Side-chain edits to a minibinder against a Clostridium gasigenes Rpn family protein

The starting design was a 65-residue minibinder that laid its first strand alongside a strand of the target, an Rpn family recombination-promoting nuclease/putative transposase from Clostridium gasigenes, possibly a single domain of it. All structures and binding outcomes here were computed, and none was measured.

Target sequence: MNNIHDKGYKDLYSNEEVIFFVLLEFQSTVDYSMPIRLFFYISEILRREVDPEIIKAKNKNIKIPAVVPIVLYNGKKPWDAEVTFRKIVSKEEIFGNGLFDFTYDIIDINNNYSKEILLADKGEVVKVVANNSNMIKEMEEKAEIRGEIRGEIRGKAESLIRLLTKKFSVVPKKYEDNIKKLSEETIDQITIDIFDINSLSELDKYIE

Starting binder sequence: SPRSLPAVLEVRMRWVEDEDGEVPEIELEQKPPSLLAGIPPDDEPIELDPEQMEFIRQLLVVRFR

Computed backbone of the complex, before any changes:
């Protein structure tokens, strides 16, 4: 019973709405670079959603919306990547309290929903996951297909680098790194065109 | 190689009282995938269907309870 006489009772008459963002990352394999990837995305969300006029106002009471990073992981191996940004910073211990840091939530669907990051009751998380089993199975299938596609693209890039090395004797690291960033379609096209490519500089048109 | 872009959800949350104490009431809206376009790594967008959105809403209710 919520009434005017219950002063100790928690009252929700302050019904302010909180608006914030969730950054939701889906993973089927462990990504050890996850903290830096999330930082780039968090930064862009804030850049796009924080009105520059708020910054220009120089208000001492400035507030920005929260960005809560959550990783949903359905791979079979336990998620053993670092969940705290400073843990992937080289020699982080020498920088003390001034080092930028954040922690993300990891939901490791197949490996007991790692508890160190979740603030919620684990029993409730298990219940939510169980109630959505069909959808989680679909996410798992999508992640497997995505992982297979990524592995195929990487294999094609590596094969192309070997072909170019055979043809030109040496492939500078700059070109190797650029080839690894190309789309599957572009990698395939360079491979098809290999006998018509007479110098490594001719790759520049595919990279642009 | 391309990676999938994460989903960005705008969350509108209010605290309401029920039999078991304060619980969050949550509404979700997915921000356009173009919000993250052009930043490295540049990945393909993901669109969430209503069933996936409801799952995420339930997770957030538990997360903030």
């Amino acid at each position: 019973m919520n009434n005017i006489h219950d002063k100790g009772y928690k009252d929700l008459y302050s019904n302010e709405e909180v608006i914030f963002f969730v950054l939701l990352e889906f993973q089927s394999t462990v990504d050890y670079s996850m903290p830096i990837r999330l930082f780039f995305y968090i930064s862009e969300i804030l850049r796009r959603e924080v009105d520059p006029e708020i910054i220009k106002a120089k208000n001492k009471n400035i507030k920005i919306p929260a960005v809560v990073p959550i990783v949903l992981y359905n791979g079979k191996k336990p998620w053993d990547a670092e969940v705290t940004f400073r843990k992937i910073v080289s020699k982080e211990e020498i920088f003390g309290n001034g080092l930028f840091d954040f922690t993300y939530d990891i939901i490791d669907i197949n490996n007991n929903y790692s508890k160190e990051i979740l603030l919620a009751d684990k029993g409730e998380v298990v219940k939510v996951v169980a109630n959505n089993s069909n959808m989680i199975k679909e996410m798992e299938e999508k992640a497997e297909i995505r992982g297979e596609i990524r592995g195929e693209i990487r294999g094609k890039a590596e094969s192309l680098i070997r072909l170019l090395t055979k043809k030109f004797s040496v492939v500078p690291k700059k070109y190797e790194d650029n080839i690894k960033k190309l789309s599957e379609e572009t990698i395939d096209q360079i491979t098809i065109d290999i006998f018509d490519i007479n110098s490594l500089s001719e790759l520049d048109k595919y990279i642009e | 190689s391309p990676r999938s872009l994460p989903a960005v959800l705008e969350v509108r949350m209010r605290w309401v009282e029920d039999e078991d104490g304060e619980v969050p009431e949550i509404e979700l809206e997915q921000k356009p995938p173009s919000l993250l376009a052009g930043i490295p790594p540049d990945d393909e967008p993901i669109e969430l269907d209503p069933e996936q959105m409801e799952f995420i809403r339930q997770l957030l209710v538990v997360r903030f309870r």

Binder Ala7, Leu9, Val11 and Met13 formed backbone hydrogen bonds with target Leu24, Val22, Phe20 and Val18, respectively. A binder loop crossed the target helix bearing Tyr41, Glu44 and Arg48, while the binder's helix covered a largely nonpolar surface including Val22, Leu24, Val128 and Met135. Each candidate carried edits to the binder and was compared with the baseline, the best design up to that point.

Candidate 1. With R3K, predicted binding was flat against the baseline. Binder Arg3, in the N-terminal loop, had formed a salt bridge with target Asp31 while lying against the like-charged Arg37. Lysine kept the charge but made no lasting contact. Losing an attraction and a repulsion together may have evened out, and the edit was not kept.

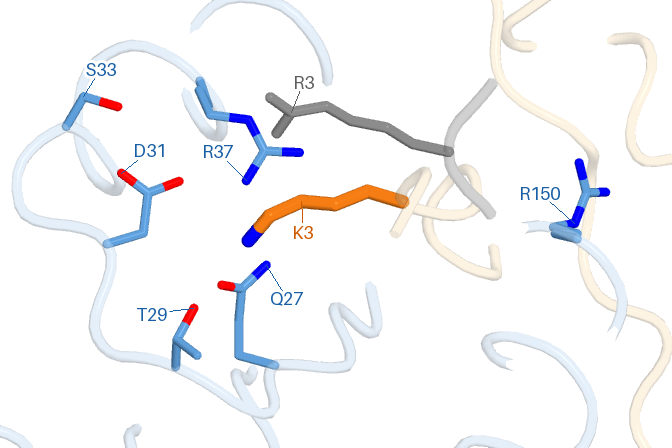
R3K near target Asp31 and Arg37, with the old side chain in gray, the new one in orange and target residues in blue. These views use one predicted model apiece and draw its polar contacts as dashes; only those that persist from model to model count as bonds in the text.

Candidate 2. The predicted change in binding for R14S was nil. Binder Arg14, just past the paired stretch of the first strand, had rested against target Glu17, whereas the shorter serine only grazed Glu16. The arginine contact seemed dispensable, and the baseline stood.

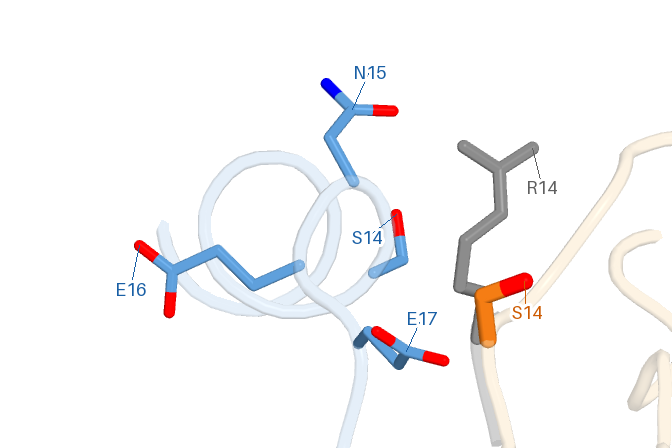
R14S beside target Asn15, Glu16 and Glu17.

Candidate 3. The modelled affinity of the S1M and M13L variant was maintained. Binder position 1 had no persistent target contact as either residue. Leu13, like methionine, hydrogen-bonded through its backbone to target Val18 and lay against Phe20, as might be expected of a similarly sized nonpolar side chain. Neither edit was retained.

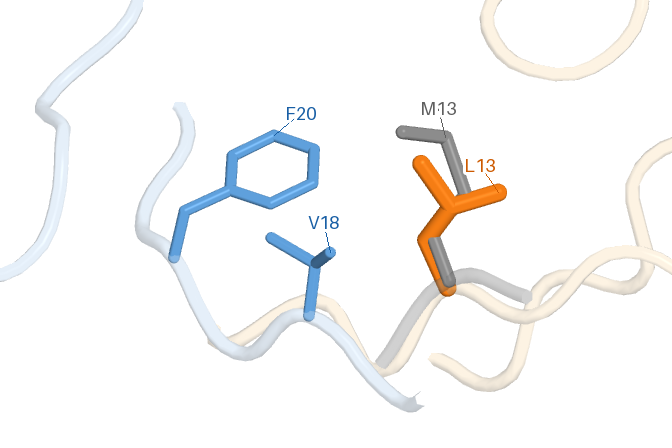
M13L with target Val18 and Phe20.

Candidate 4. The computed binding call for E17A with L35E was a gain. Binder position 17, on the first strand, stayed clear of the target before and after. In the loop, Leu35 had leaned on target Arg48, which glutamate only brushed. The pose shifted: binder Leu5 reached target Arg146 and Arg150, and Ala7 met Phe26, while Gln58 lost its hydrogen bond to Asn132. The benefit may have come from this repositioning, but could not be assigned to either edit. Both entered the baseline.

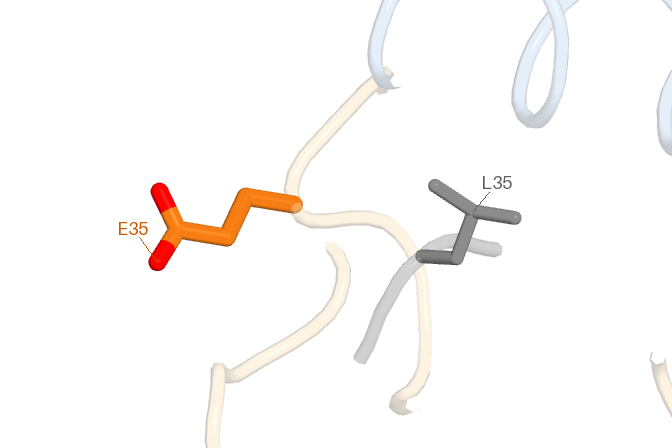
L35E, with the old binder laid onto the new pose and no target residue near enough to draw.

Candidate 5. W15Y left predicted binding level with the baseline. Binder Trp15, on the first strand, had lain against target Lys10, and the smaller tyrosine made only glancing contact with Lys10 and Ser14. The larger ring apparently added little, and the baseline was unchanged.

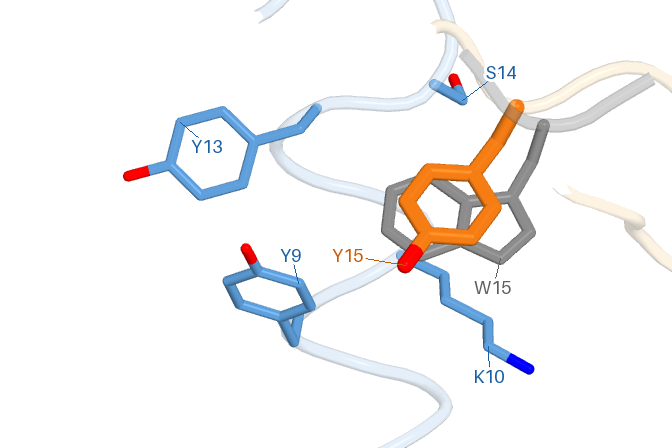
W15Y near target Lys10, Tyr13 and Ser14.

Candidate 6. For R3K, now made on the newer baseline, the predicted change in binding was again none. In this pose binder Arg3 only skimmed target Ala143, Glu144, Gly147 and Glu148, and lysine skimmed Ala143 and Gly147. Such loose contact probably left little to distinguish the two basic residues. Arginine stayed.

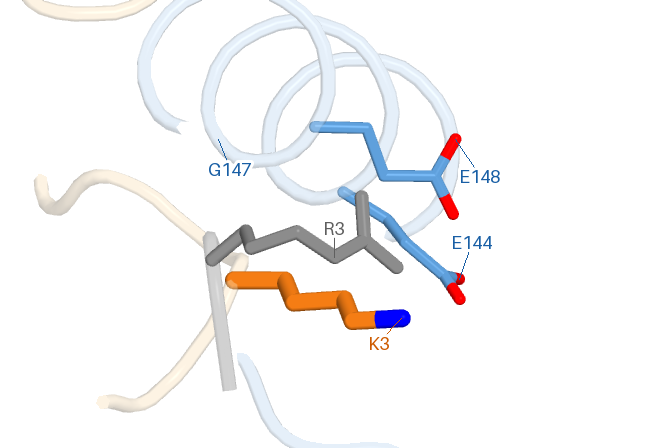
R3K near target Glu144, Gly147 and Glu148.

Candidate 7. The predicted affinity of the L36A and L60A variant decreased sharply. Binder Leu36, in the loop, had lightly touched target Glu44, Arg47 and Arg48, and alanine grazed only Arg47. In the binder's helix, Leu60 had sat against target Val22, a contact that alanine lost. The pose moved, parting binder Leu48 from target Met139 and Leu5 from Arg150. Trimming a leucine can leave a cavity in a nonpolar interface, so L60A was a plausible cause, but the edits were not tested separately. Both were discarded.

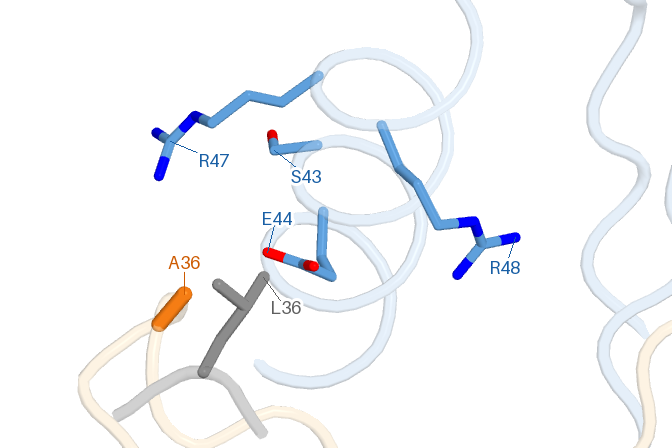
L36A beside target Glu44, Arg47 and Arg48.

Candidate 8. The modelled binding call for A37G was no change. Binder Ala37, in the same loop, had only grazed target Glu44, and glycine made no stable contact. The methyl group appeared to contribute little, and the edit was dropped.

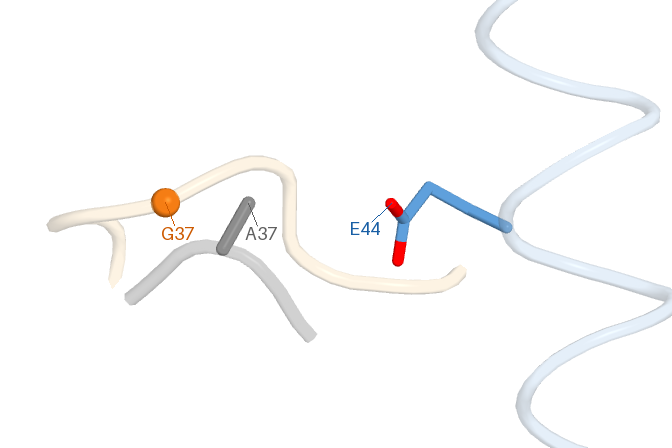
A37G near target Glu44.

Candidate 9. With M13L alone, predicted binding held even with the baseline. Leucine preserved the binder's backbone hydrogen bond to target Val18 and its contact with Phe20, and also settled against Val18. Elsewhere, binder Phe55 gained target Leu72, while Leu5 lost Arg146 and Arg150. As in candidate 3, either nonpolar residue seemed to serve, and methionine remained.

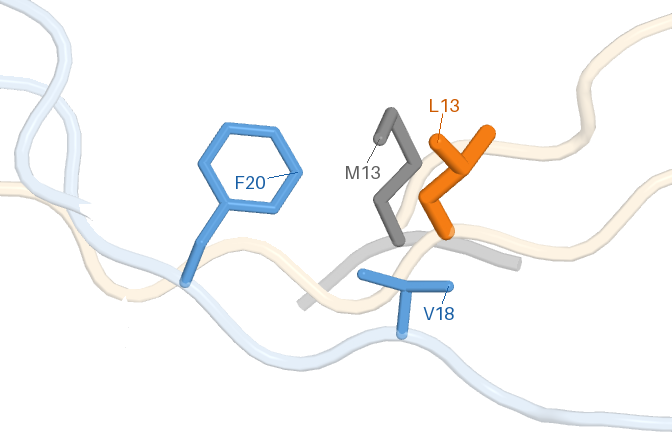
M13L against target Val18 and Phe20.

Candidate 10. The predicted change in binding for L5F with W15Y was an increase. Binder Leu5, at the start of the first strand, had rested on target Arg146, Gly147 and Arg150, whereas phenylalanine lightly touched Phe26 and Ala143. Position 15 exchanged its contact with target Lys10 for faint ones with Ser14 and Asn15. New hydrogen bonds joined binder Ser4 to target Arg37 and binder Glu35 to target Arg48, the latter involving backbone. Because W15Y alone had been neutral on this baseline, L5F was the likelier contributor. Its ring may have suited the nonpolar surface near Phe26, although such light contacts explained the result only partly. Both edits were carried forward.

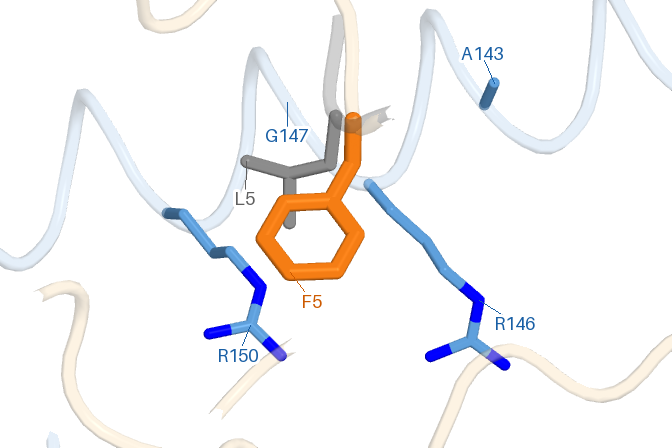
L5F near target Ala143, Arg146, Gly147 and Arg150.

Candidate 11. The computed affinity of the D42Y and Q52W variant was maintained. Binder Asp42, in the loop, had grazed target Arg146 and Arg150, while tyrosine found no regular partner. In the helix, Gln52 had contacted target Met135 and Met139, and tryptophan added Phe26 and Ile136. The indole thus fitted this nonpolar patch, but the wider contact brought the pair no net benefit. Neither edit was kept.

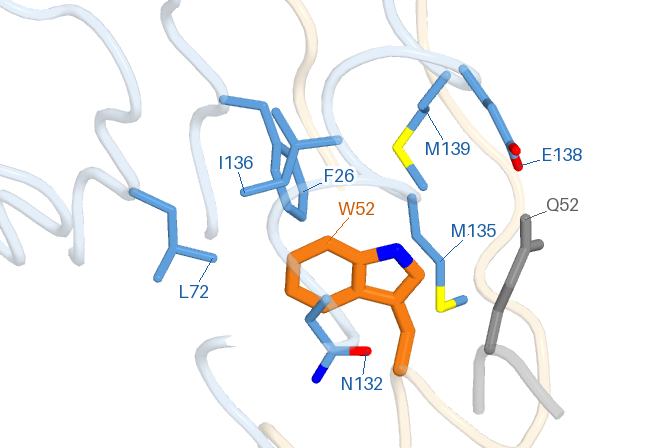
Q52W among target Phe26, Met135, Ile136 and Met139.

Candidate 12. The predicted binding call for R12E with Y15W was a loss. Binder Arg12, on the paired strand, had lain across target Glu17 and Ile19 and formed a salt bridge with Glu17. Glutamate lost these contacts and placed a negative charge next to Glu17. Position 15 remained marginal, grazing target Glu16 instead of Ser14 and Asn15. Since tryptophan and tyrosine had been interchangeable in candidate 5, the charge reversal was the more probable cause. The baseline stood.

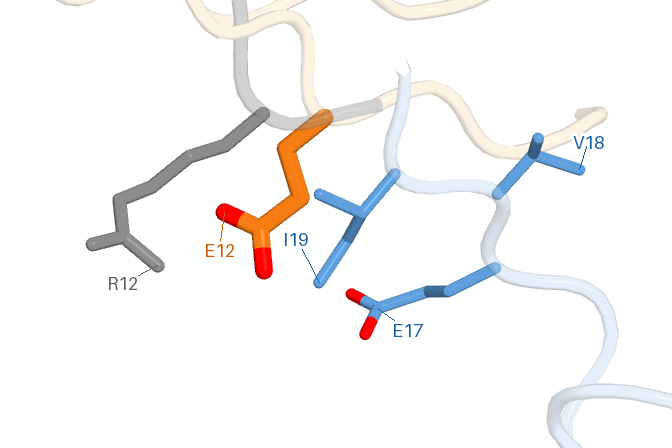
R12E beside target Glu17, Val18 and Ile19.

Candidate 13. P6I raised predicted binding above the baseline. Binder Pro6, on the first strand, had contacted target Tyr41, and isoleucine engaged both Tyr41 and Leu23. Its neighbours also gained contacts, Phe5 with target Met139 and Glu140 and Ala7 with Leu24, although Ser4 lost its hydrogen bond to Arg37. A branched nonpolar residue suits a strand better than proline does, and it probably both filled this site and helped seat the adjoining residues. This candidate became the baseline.

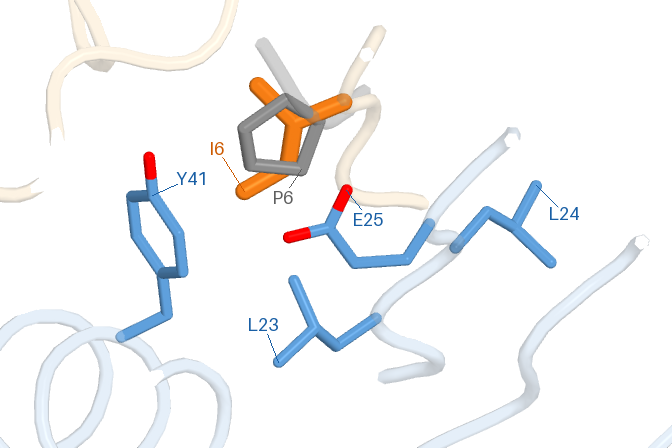
P6I with target Leu23, Leu24, Glu25 and Tyr41.

Candidate 14. The predicted change in binding for E35L, a return to the starting residue, was negligible. Binder Glu35 had shared a backbone hydrogen bond with target Arg48 but sat near the like-charged Glu49. Leucine kept the bond, removed the repulsion and leaned on Arg48, while binder Val8 lost target Phe21. The negative charge introduced in candidate 4 therefore seemed unnecessary in this setting. Glutamate nevertheless stayed in the baseline.

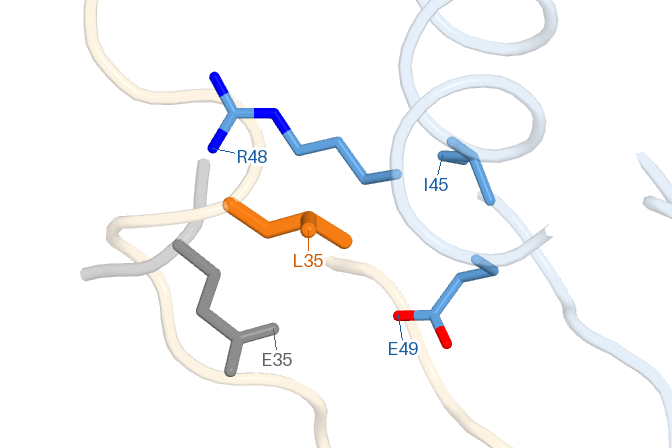
E35L near target Ile45, Arg48 and Glu49.

Candidate 15. The modelled affinity of the E22V and Q52D variant was unchanged. On the binder's second strand, Glu22 had rested against target Tyr13, and valine met Lys10 instead. Aspartate at position 52 kept the contact that glutamine had made with target Met135. Together with candidate 11, this suggested that position 52 tolerated very different sizes and polarities. The edits were not adopted.

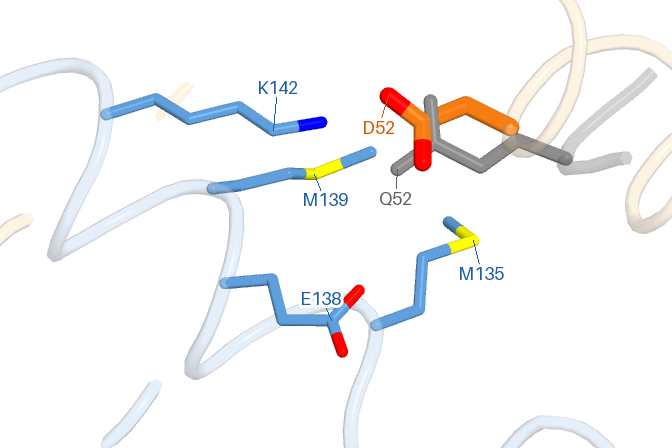
Q52D near target Met135, Glu138, Met139 and Lys142.

Candidate 16. The computed binding call for R12M with E35H was a loss. Methionine at binder position 12 still touched target Glu17, but gave up the salt bridge and the contact with Ile19. His35 lost the backbone hydrogen bond to target Arg48, yet lay against Arg48 and Glu49 and hydrogen-bonded to the latter. Elsewhere, binder Ser4 lost its hydrogen bond to target Gln27. Removal of Arg12 was shared with candidate 12 and offered a consistent explanation, though an effect of histidine could not be excluded. Both edits were rejected.

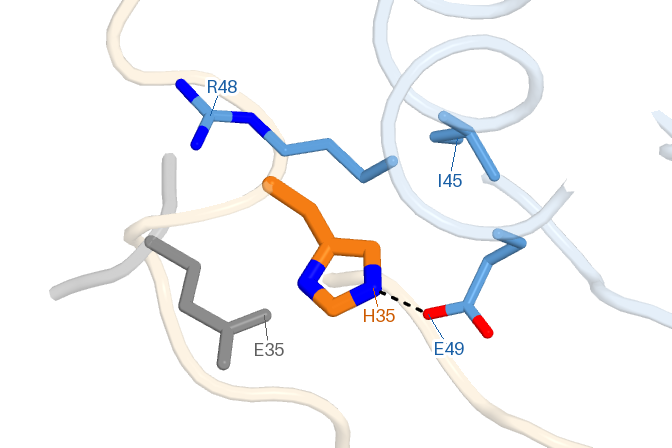
E35H near target Ile45, Arg48 and Glu49, with the old binder laid onto the new pose.

The best design overall was candidate 13, which carried L5F, P6I, W15Y, E17A and L35E. Its interface was modelled with confidence, and its predicted binding was far better than that of the starting design.

Final binder sequence: SPRSFIAVLEVRMRYVADEDGEVPEIELEQKPPSELAGIPPDDEPIELDPEQMEFIRQLLVVRFR

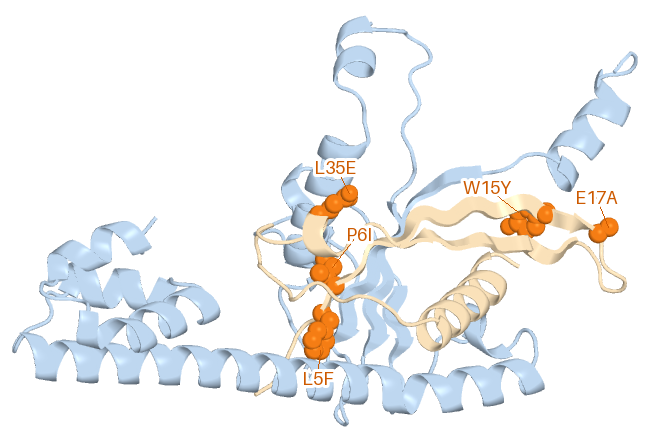
The final complex, with the target in pale blue, the binder in pale orange and side chains differing from the start as orange spheres.

The predictions favored a binder that paired positions 5, 7, 9, 11 and 13 with the target strand from Phe26 to Val18 and covered both its faces with nonpolar side chains. The clearest preference was for isoleucine over proline at binder position 6, against target Leu23 and Tyr41. Phenylalanine was probably preferred at position 5, by target Phe26, Met139 and Ala143, and arginine at position 12, opposite Glu17. Either methionine or leucine served at position 13, over Phe20. The binder's helix completed the interface with Leu60 on target Val22, Ile56 on Leu24, Phe64 on Phe20, Phe55 between Leu72 and Met135, and Arg63 bridging to Asp105, although of these only Leu60 was edited.

Binder positions 1, 3, 14, 15, 22, 37, 42 and 52 tolerated the replacements tried, and position 35 accepted glutamate or leucine. The predictions argued against shortening Leu36 and Leu60 together and, on the evidence of paired edits, against an acidic or uncharged residue in place of the arginine facing target Glu17.